# Mutating a minibinder against a MarR-type protein

The target is an HTH marR-type domain-containing protein from Clostridiaceae.

Target sequence: MDEKNLTKLSEDFFLLMMLLHKKIIKLEDFMKNTVVPPSHVKVVFYLAQNGPSSVSSIARDLCISKPNMTPIIDKLLECGYVNRYEDPKDRRVIRIEITEKAHEVFKIKKDLMKSFLKEKLSVLPDEDLISLSGAISEFKRVMSKIN

Starting binder sequence: MRRLFRALFYRLFALTLYRIFAPLPGPEGSEGAPRLSEADIEEMRREFMISDEELRRLARADDMSEGLYRVARENFREQSEETLEAARRIRAEQ

Predicted complex (target, then binder):
Amino acid sequence: MDEKNLTKLSEDFFLLMMLLHKKIIKLEDFMKNTVVPPSHVKVVFYLAQNGPSSVSSIARDLCISKPNMTPIIDKLLECGYVNRYEDPKDRRVIRIEITEKAHEVFKIKKDLMKSFLKEKLSVLPDEDLISLSGAISEFKRVMSKIN
Amino acid sequence: MRRLFRALFYRLFALTLYRIFAPLPGPEGSEGAPRLSEADIEEMRREFMISDEELRRLARADDMSEGLYRVARENFREQSEETLEAARRIRAEQ
Repeated sequence: MDEKNLTKLSEDFFLLMMLLHKKIIKLEDFMKNTVVPPSHVKVVFYLAQNGPSSVSSIARDLCISKPNMTPIIDKLLECGYVNRYEDPKDRRVIRIEITEKAHEVFKIKKDLMKSFLKEKLSVLPDEDLISLSGAISEFKRVMSKIN
Repeated sequence: MRRLFRALFYRLFALTLYRIFAPLPGPEGSEGAPRLSEADIEEMRREFMISDEELRRLARADDMSEGLYRVARENFREQSEETLEAARRIRAEQ
């Protein structure tokens, strides 16, 4: 694959990502709700992906200073989205985990996204749905080789 | 991957995740939720925006075509600015 073709592929991939963001992600939901600041979202998402984690690990991996971690964790505790506890093996270590409430919010958002995507896709004729399904299958197959 | 694409890809991904996950459902889900501060809005600016100066610098460093530079600037900035304006409106209504 020569340099021109690789550049073109990279550009097309970025443009595809922009198209999906614009067409699929609804700003209306954002405007109608109470919203959490970006650093708080990053912490909750980190914990959902990594499971219970020390405050030090969260701070390091997200590049958030330890002084800034305290108000973030306190707000998330207040909202009921995380629990804080001492590590059973080292009481000096504070661990954070997401709550059942946070899990339920993620599930609701995932289900809403699936429903919205079904609605958007339902306007396509069967021919296009078949073509899209094939393209997505091939995309997933090829992308799995990168990791 | 070119540096400009990496920088824009990261920001687009972060913006996408934020728009999906930041809203809290209904009154029960938002009970006791923190209010957006001006510092939070500035954090959003740092996370989701790229300045015209930095965008031009990366485009020149990557030898990017003028057409792709224009598309990246227009579409990415439109979406990130919409999100920032929505957040400012939400803060004003708190």

All structures and binding outcomes here are computed, not measured.

## R19→Q, I20→V and E47→R

Introducing R19→Q, I20→V and E47→R into the starting binder sharply lowers its predicted affinity. In binder helix 1, R19 hydrogen-bonds to the target's H21 and I25 backbone, while I20 rests against target I25 and M113. Binder E47, in helix 2, forms a salt bridge with target K42. The mutant cannot be placed reliably, but replacing that salt bridge with like charges is a plausible cost.

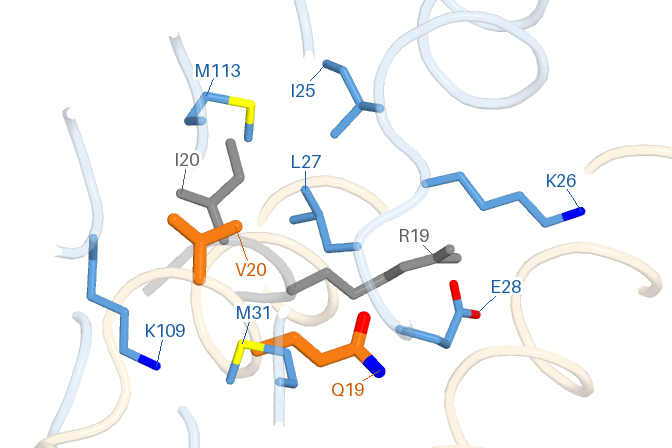
Binder R19→Q and I20→V are shown with old side chains in gray, new ones in orange, and target residues including I25, L27 and M113 in blue. The close-ups each come from a single predicted structure, whose polar contacts are dashed; the text counts only contacts that most of the models share.

## R19→N, L24→E and L36→V

Together, R19→N, L24→E and L36→V are expected to lower affinity greatly. In the binder's long loop, L24 lies against target V36 and Y81, and L36 against target V35 and P37. The new contacts are uncertain. Glutamate may suit the nonpolar surroundings of L24 poorly, and asparagine may be too short to reach R19's partners.

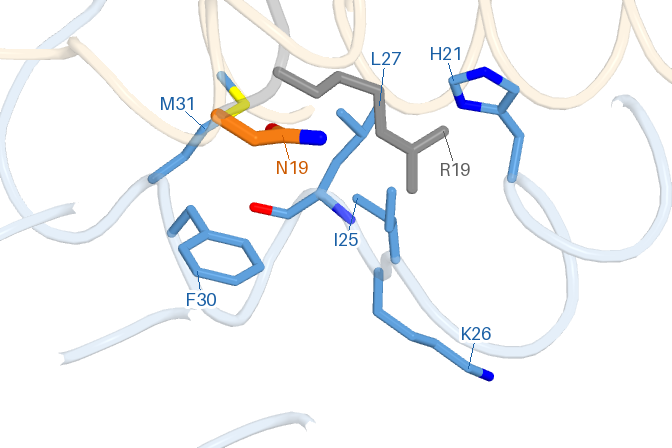
Binder R19→N is shown with target H21, I25 and L27.

## R2→L, E43→V and E47→I

What R2→L, E43→V and E47→I do to predicted binding is weaken it severely. Binder R2, in helix 1, only grazes the target, but E43 in helix 2 hydrogen-bonds to the backbone of target S39, and E47 pairs with target K42. No dependable pose emerges, though neither valine nor isoleucine could supply those polar interactions.

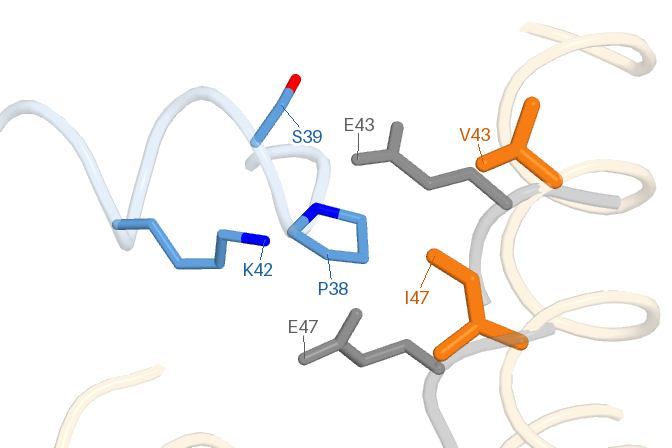
Binder E43→V and E47→I are overlaid on the earlier pose, with target P38, S39 and K42.

## L8→F, P25→A and G29→A

Judged against the best design so far, the mutant with L8→F, P25→A and G29→A has a much looser predicted hold. Binder L8, in helix 1, meets target F14. In the loop, P25 touches target V105 and G29 skims target Y81. Replacing proline and glycine could change the loop's preferred shape, but the mutant's placement is too uncertain to reveal a cause.

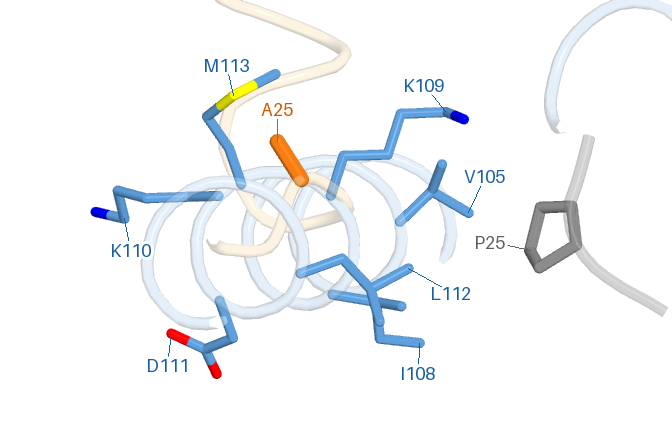
Binder P25→A is overlaid on the earlier pose, with target V105, I108 and K109.

## L15→G, M44→R and N75→Y

Swap in L15→G, M44→R and N75→Y, and the design is predicted to bind far more weakly. The original residues, in binder helices 1, 2 and 4, contact target H21, P38 and M18, respectively. Glycine may destabilize helix 1, and arginine brings charge to a nonpolar contact. Without a trustworthy pose, both ideas remain conjecture.

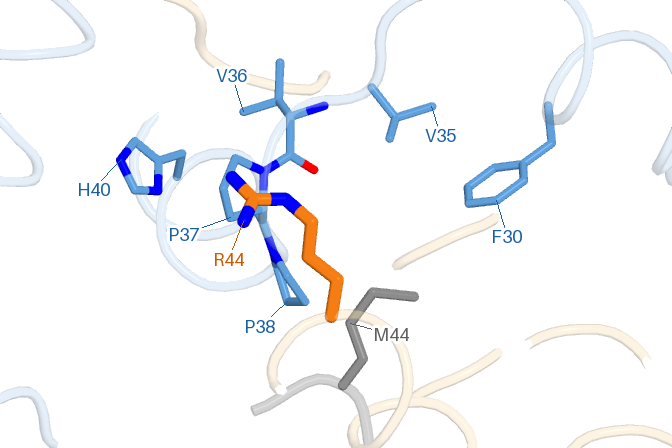
Binder M44→R is overlaid on the earlier pose, with target P37, P38 and H40.

## P34→F, L36→M and A87→V

Introducing P34→F, L36→M and A87→V lowers predicted affinity. In the binder loop, F34 keeps proline's contacts with target K75 and C79 and adds T34, V36 and H40. Binder M36 retains target P37 but loses V35, while V87 in helix 4, like the alanine before it, makes only glancing contact. These changes do not clearly explain the decline.

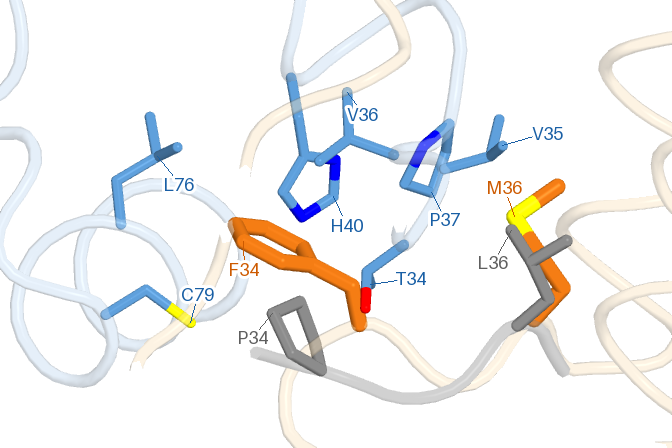
Binder P34→F and L36→M are shown with target V36, P37, H40 and C79.

## A22→S, P34→Y and V71→A

The combination of A22→S, P34→Y and V71→A is expected to raise affinity. Binder Y34 keeps target K75, gives up C79, and spreads across V36, P37 and H40. At the end of helix 1, S22 preserves alanine's backbone hydrogen bond with target V36. In helix 4, A71 loses valine's contact with target L15.

The gain comes despite lost hydrogen bonds to target H21 and T34. Tyrosine's ring and hydroxyl may suit its partly nonpolar, partly polar patch. Yet phenylalanine reaches similar residues in a mutant that fares worse, so either the hydroxyl or the accompanying mutations could make the difference. All three mutations are carried forward.

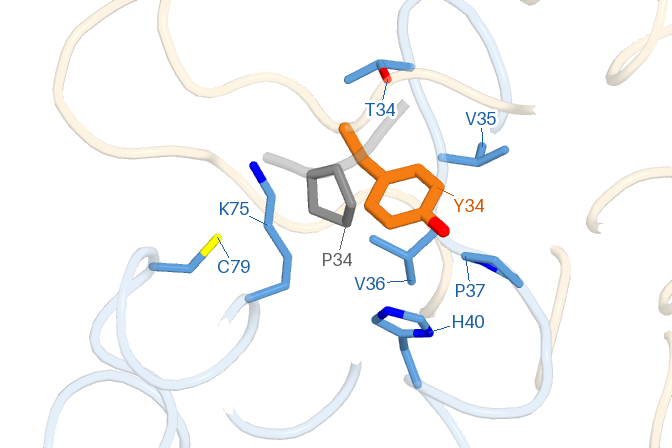
Binder P34→Y is shown with target V36, P37, H40 and K75.

## R19→I, P23→D and N75→F

The predicted effect of R19→I, P23→D and N75→F is to strengthen binding. Binder I19 gives up arginine's hydrogen bond to the target backbone but sits among target I25, L27 and M31, a natural setting for a hydrophobic side chain. In the loop, D23 keeps proline's backbone bond to target K109 and adds hydrogen bonds to the backbone of target K32, N33 and T34. Next door, binder L24 regains its backbone pairing with target T34. In helix 4, F75 extends asparagine's contact with target M18 to H21 and K22.

Aspartate may fasten the two loops together while the other residues improve nonpolar contact, although their contributions cannot be separated. This mutant becomes the best design so far.

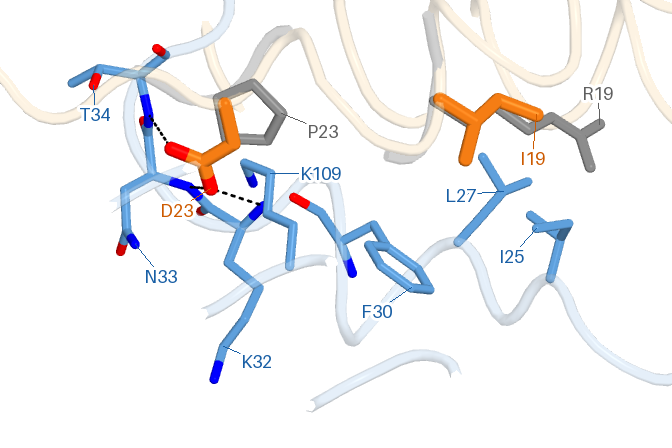
Binder P23→D and R19→I are shown with target I25, L27, K32, N33 and T34.

## L24→S, E43→Q and F76→L

Compared with the best design so far, the mutant with L24→S, E43→Q and F76→L has a far looser modelled grip. Binder S24 still touches target Y81 but loses V36 and the hydrogen bonds to T34. Binder Q43 bonds to the side chain of target S39 but no longer to its backbone. In helix 4, L76 loses phenylalanine's contact with target F14. Any of these losses could matter.

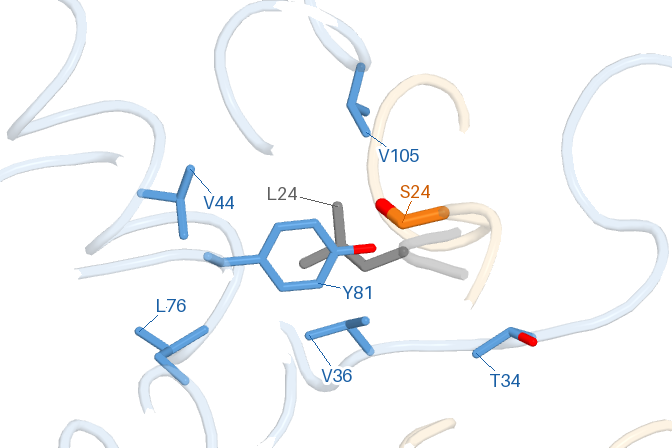
Binder L24→S is shown with target T34, V36 and Y81.

## T16→P, Y18→H and I19→L

With T16→P, Y18→H and I19→L swapped into helix 1, predicted binding ends up much weaker. Binder P16 loses threonine's hydrogen bond to target H21. Binder H18 touches target V41 and F45 but lacks tyrosine's bond to the V36 backbone and its contacts along V36 to P38. Binder L19 only brushes the hydrophobic region that isoleucine occupies. Proline may distort the helix, so the losses at its neighbors need not reflect their own chemistry.

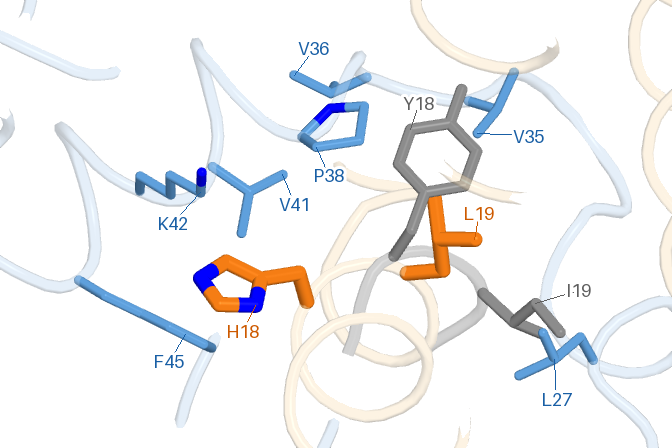
Binder Y18→H and I19→L are shown with target L27, V36, V41 and F45.

## L24→D, S65→A and F76→M

Introducing L24→D, S65→A and F76→M greatly lowers computed affinity, and the binder's position becomes uncertain. Aspartate puts a charge where leucine meets target V36 and Y81. Alanine removes the hydroxyl through which binder loop residue S65 bonds to target E11, and methionine replaces the ring lying against target F14. Each is a plausible cost.

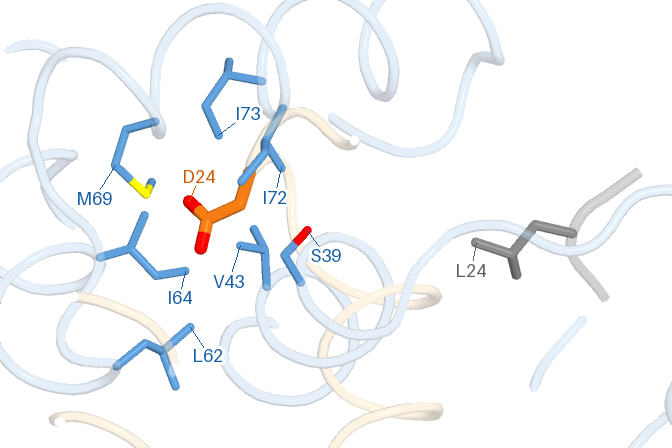
Binder L24→D is overlaid on the earlier pose, with target S39, V43, M69 and I72.

## F9→R, L36→A and I90→E

F9→R, L36→A and I90→E in the binder are expected to lower affinity steeply. In helix 1, F9 rests against target F13 and F14, whereas R9 scarcely reaches F14. In helix 4, E90 keeps isoleucine's contact with target V35 but trades M31 and K32 for N33. Binder A36 still touches target V35. The likeliest reading is that charged side chains serve these largely hydrophobic sites poorly.

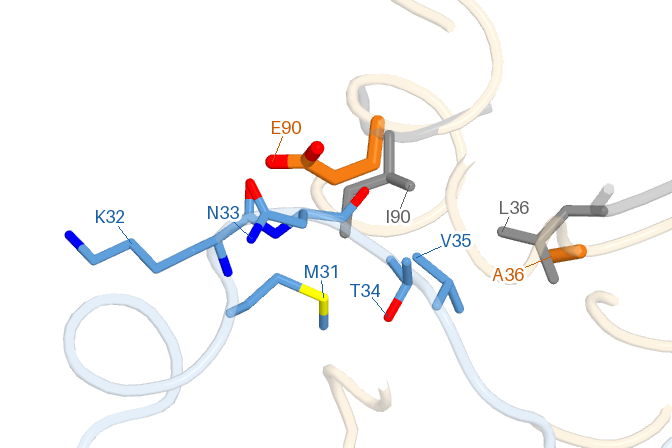
Binder I90→E and L36→A are shown with target M31, K32, N33 and V35.

## S22→I, D23→Y and E43→L

What S22→I, D23→Y and E43→L do to modelled binding is weaken it drastically. Binder I22 loses the backbone pairing with target V36. Binder Y23 lies against target F30, M31 and T34 but forfeits aspartate's bonds to the target loop, while L43 loses target P38 and S39. The added nonpolar contact apparently fails to make up for the missing hydrogen bonds.

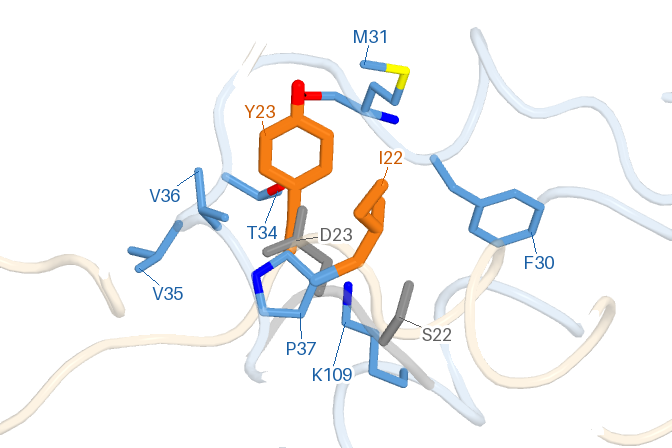
Binder D23→Y and S22→I are shown with target F30, M31, T34 and V36.

## G67→E, T83→I and A86→K

Judged against the best design so far, the mutant with G67→E, T83→I and A86→K has a firmer predicted hold. All three positions lie in binder helix 4. E67 reaches target L15, where glycine makes no lasting contact. Binder I83 and K86 keep their predecessors' contact with target M31 and add L27.

Neither new charge forms a salt bridge with the target, so the glutamate and lysine may contribute through their hydrocarbon stems. Replacing glycine may also steady the helix. No mutation is tested alone, and all three are kept.

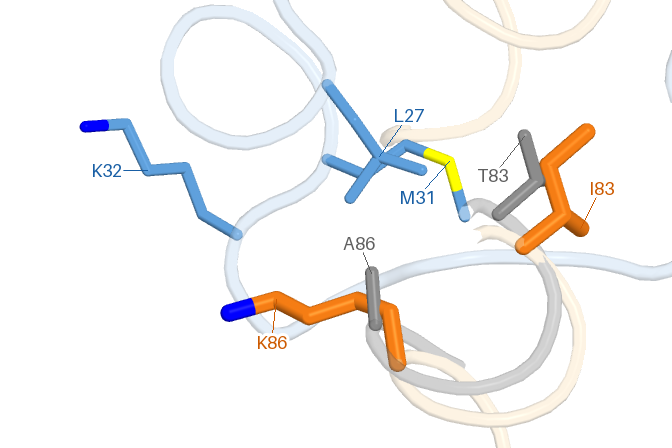
Binder T83→I and A86→K are shown with target L27, M31 and K32.

## I20→Y, L36→M and M64→K

Swap in I20→Y, L36→M and M64→K, and the result is predicted to be a much weaker binder. Binder Y20 keeps isoleucine's contacts with target I25, F30 and M113 but loses its backbone bond to K109. Binder D23 also loses its bond to target N33. In the binder's loops, M36 settles against target V35 and K64 drops a faint contact with target E11. The bulky tyrosine may disturb the hydrogen bonds around it.

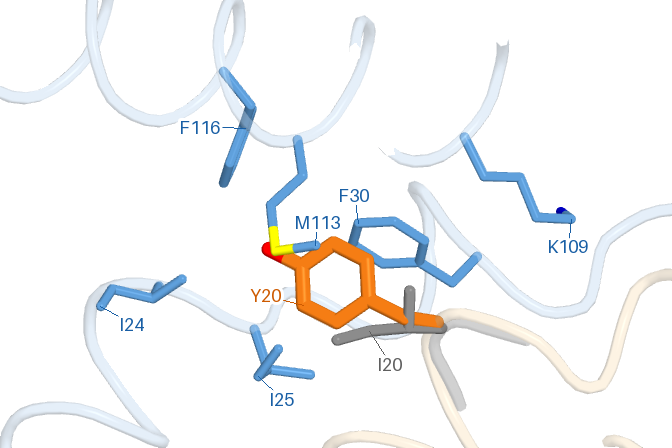
Binder I20→Y is shown with target I25, F30, K109 and M113.

## L15→M, L24→A and E43→F

Introducing L15→M, L24→A and E43→F sharply lowers predicted affinity. Binder L15 only grazes target H21, so the other positions are likelier causes. Alanine lacks leucine's reach toward target V36 and Y81, and phenylalanine cannot reproduce glutamate's hydrogen bonds to target S39. There is no reliable structure of this complex to confirm either explanation.

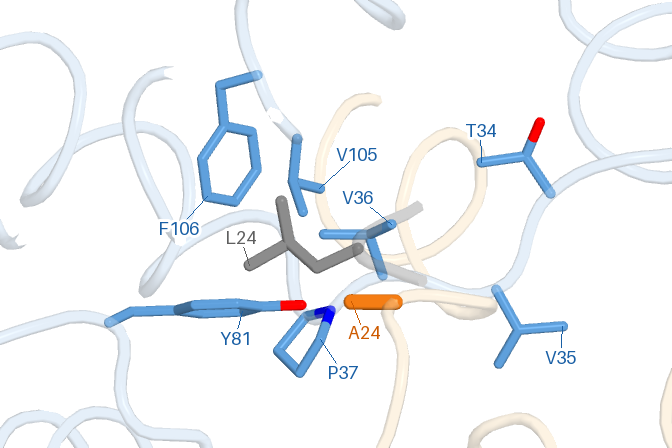
Binder L24→A is shown with target T34, V36 and Y81.

## The final design

The best design overall carries R19→I, A22→S, P23→D, P34→Y, G67→E, V71→A, N75→F, T83→I and A86→K. It is predicted to bind far better than the starting design, with a confidently modelled interface.

Final binder sequence: MRRLFRALFYRLFALTLYIIFSDLPGPEGSEGAYRLSEADIEEMRREFMISDEELRRLARADDMSEELYRAAREFFREQSEEILEKARRIRAEQ

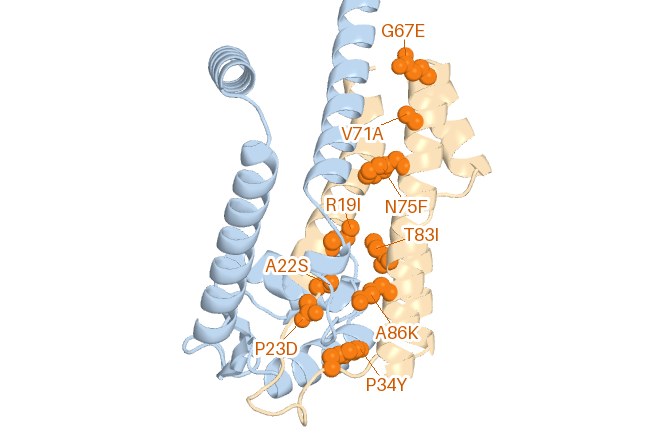
The whole final complex is shown with the target in pale blue, the binder in pale orange, and side chains that differ from the start as orange spheres.

## What this target wants from a binder

The predictions favor hydrogen bonds to the target's loop from K32 to V36. Binder S22 and L24 supply them through their backbones, and Y18 and D23 through their side chains. Nearby, the favored design keeps glutamates at binder positions 43 and 47 for target S39 and K42, and places tyrosine at position 34 against target P37 and H40.

Around these polar interactions, the predictions favor hydrophobic contact. Isoleucines at binder positions 19, 20 and 83 cover the patch formed by target I25, L27, F30 and M31, and leucine at position 24 meets target V36 and Y81. Phenylalanines at binder positions 9 and 76 engage target F14, while another at 75 lies against target M18 and H21. Long charged side chains are accommodated at binder positions 67 and 86.

The predictions argue most consistently against replacing binder L24 or E43, since every mutant that does so fares far worse. They also disfavor mutants that remove the charge of binder E47, add charge at positions 9 or 90, put tyrosine at 20 or 23, or introduce glycine or proline within helix 1. Because every mutant combines several mutations, these preferences are inferences about individual positions rather than isolated effects.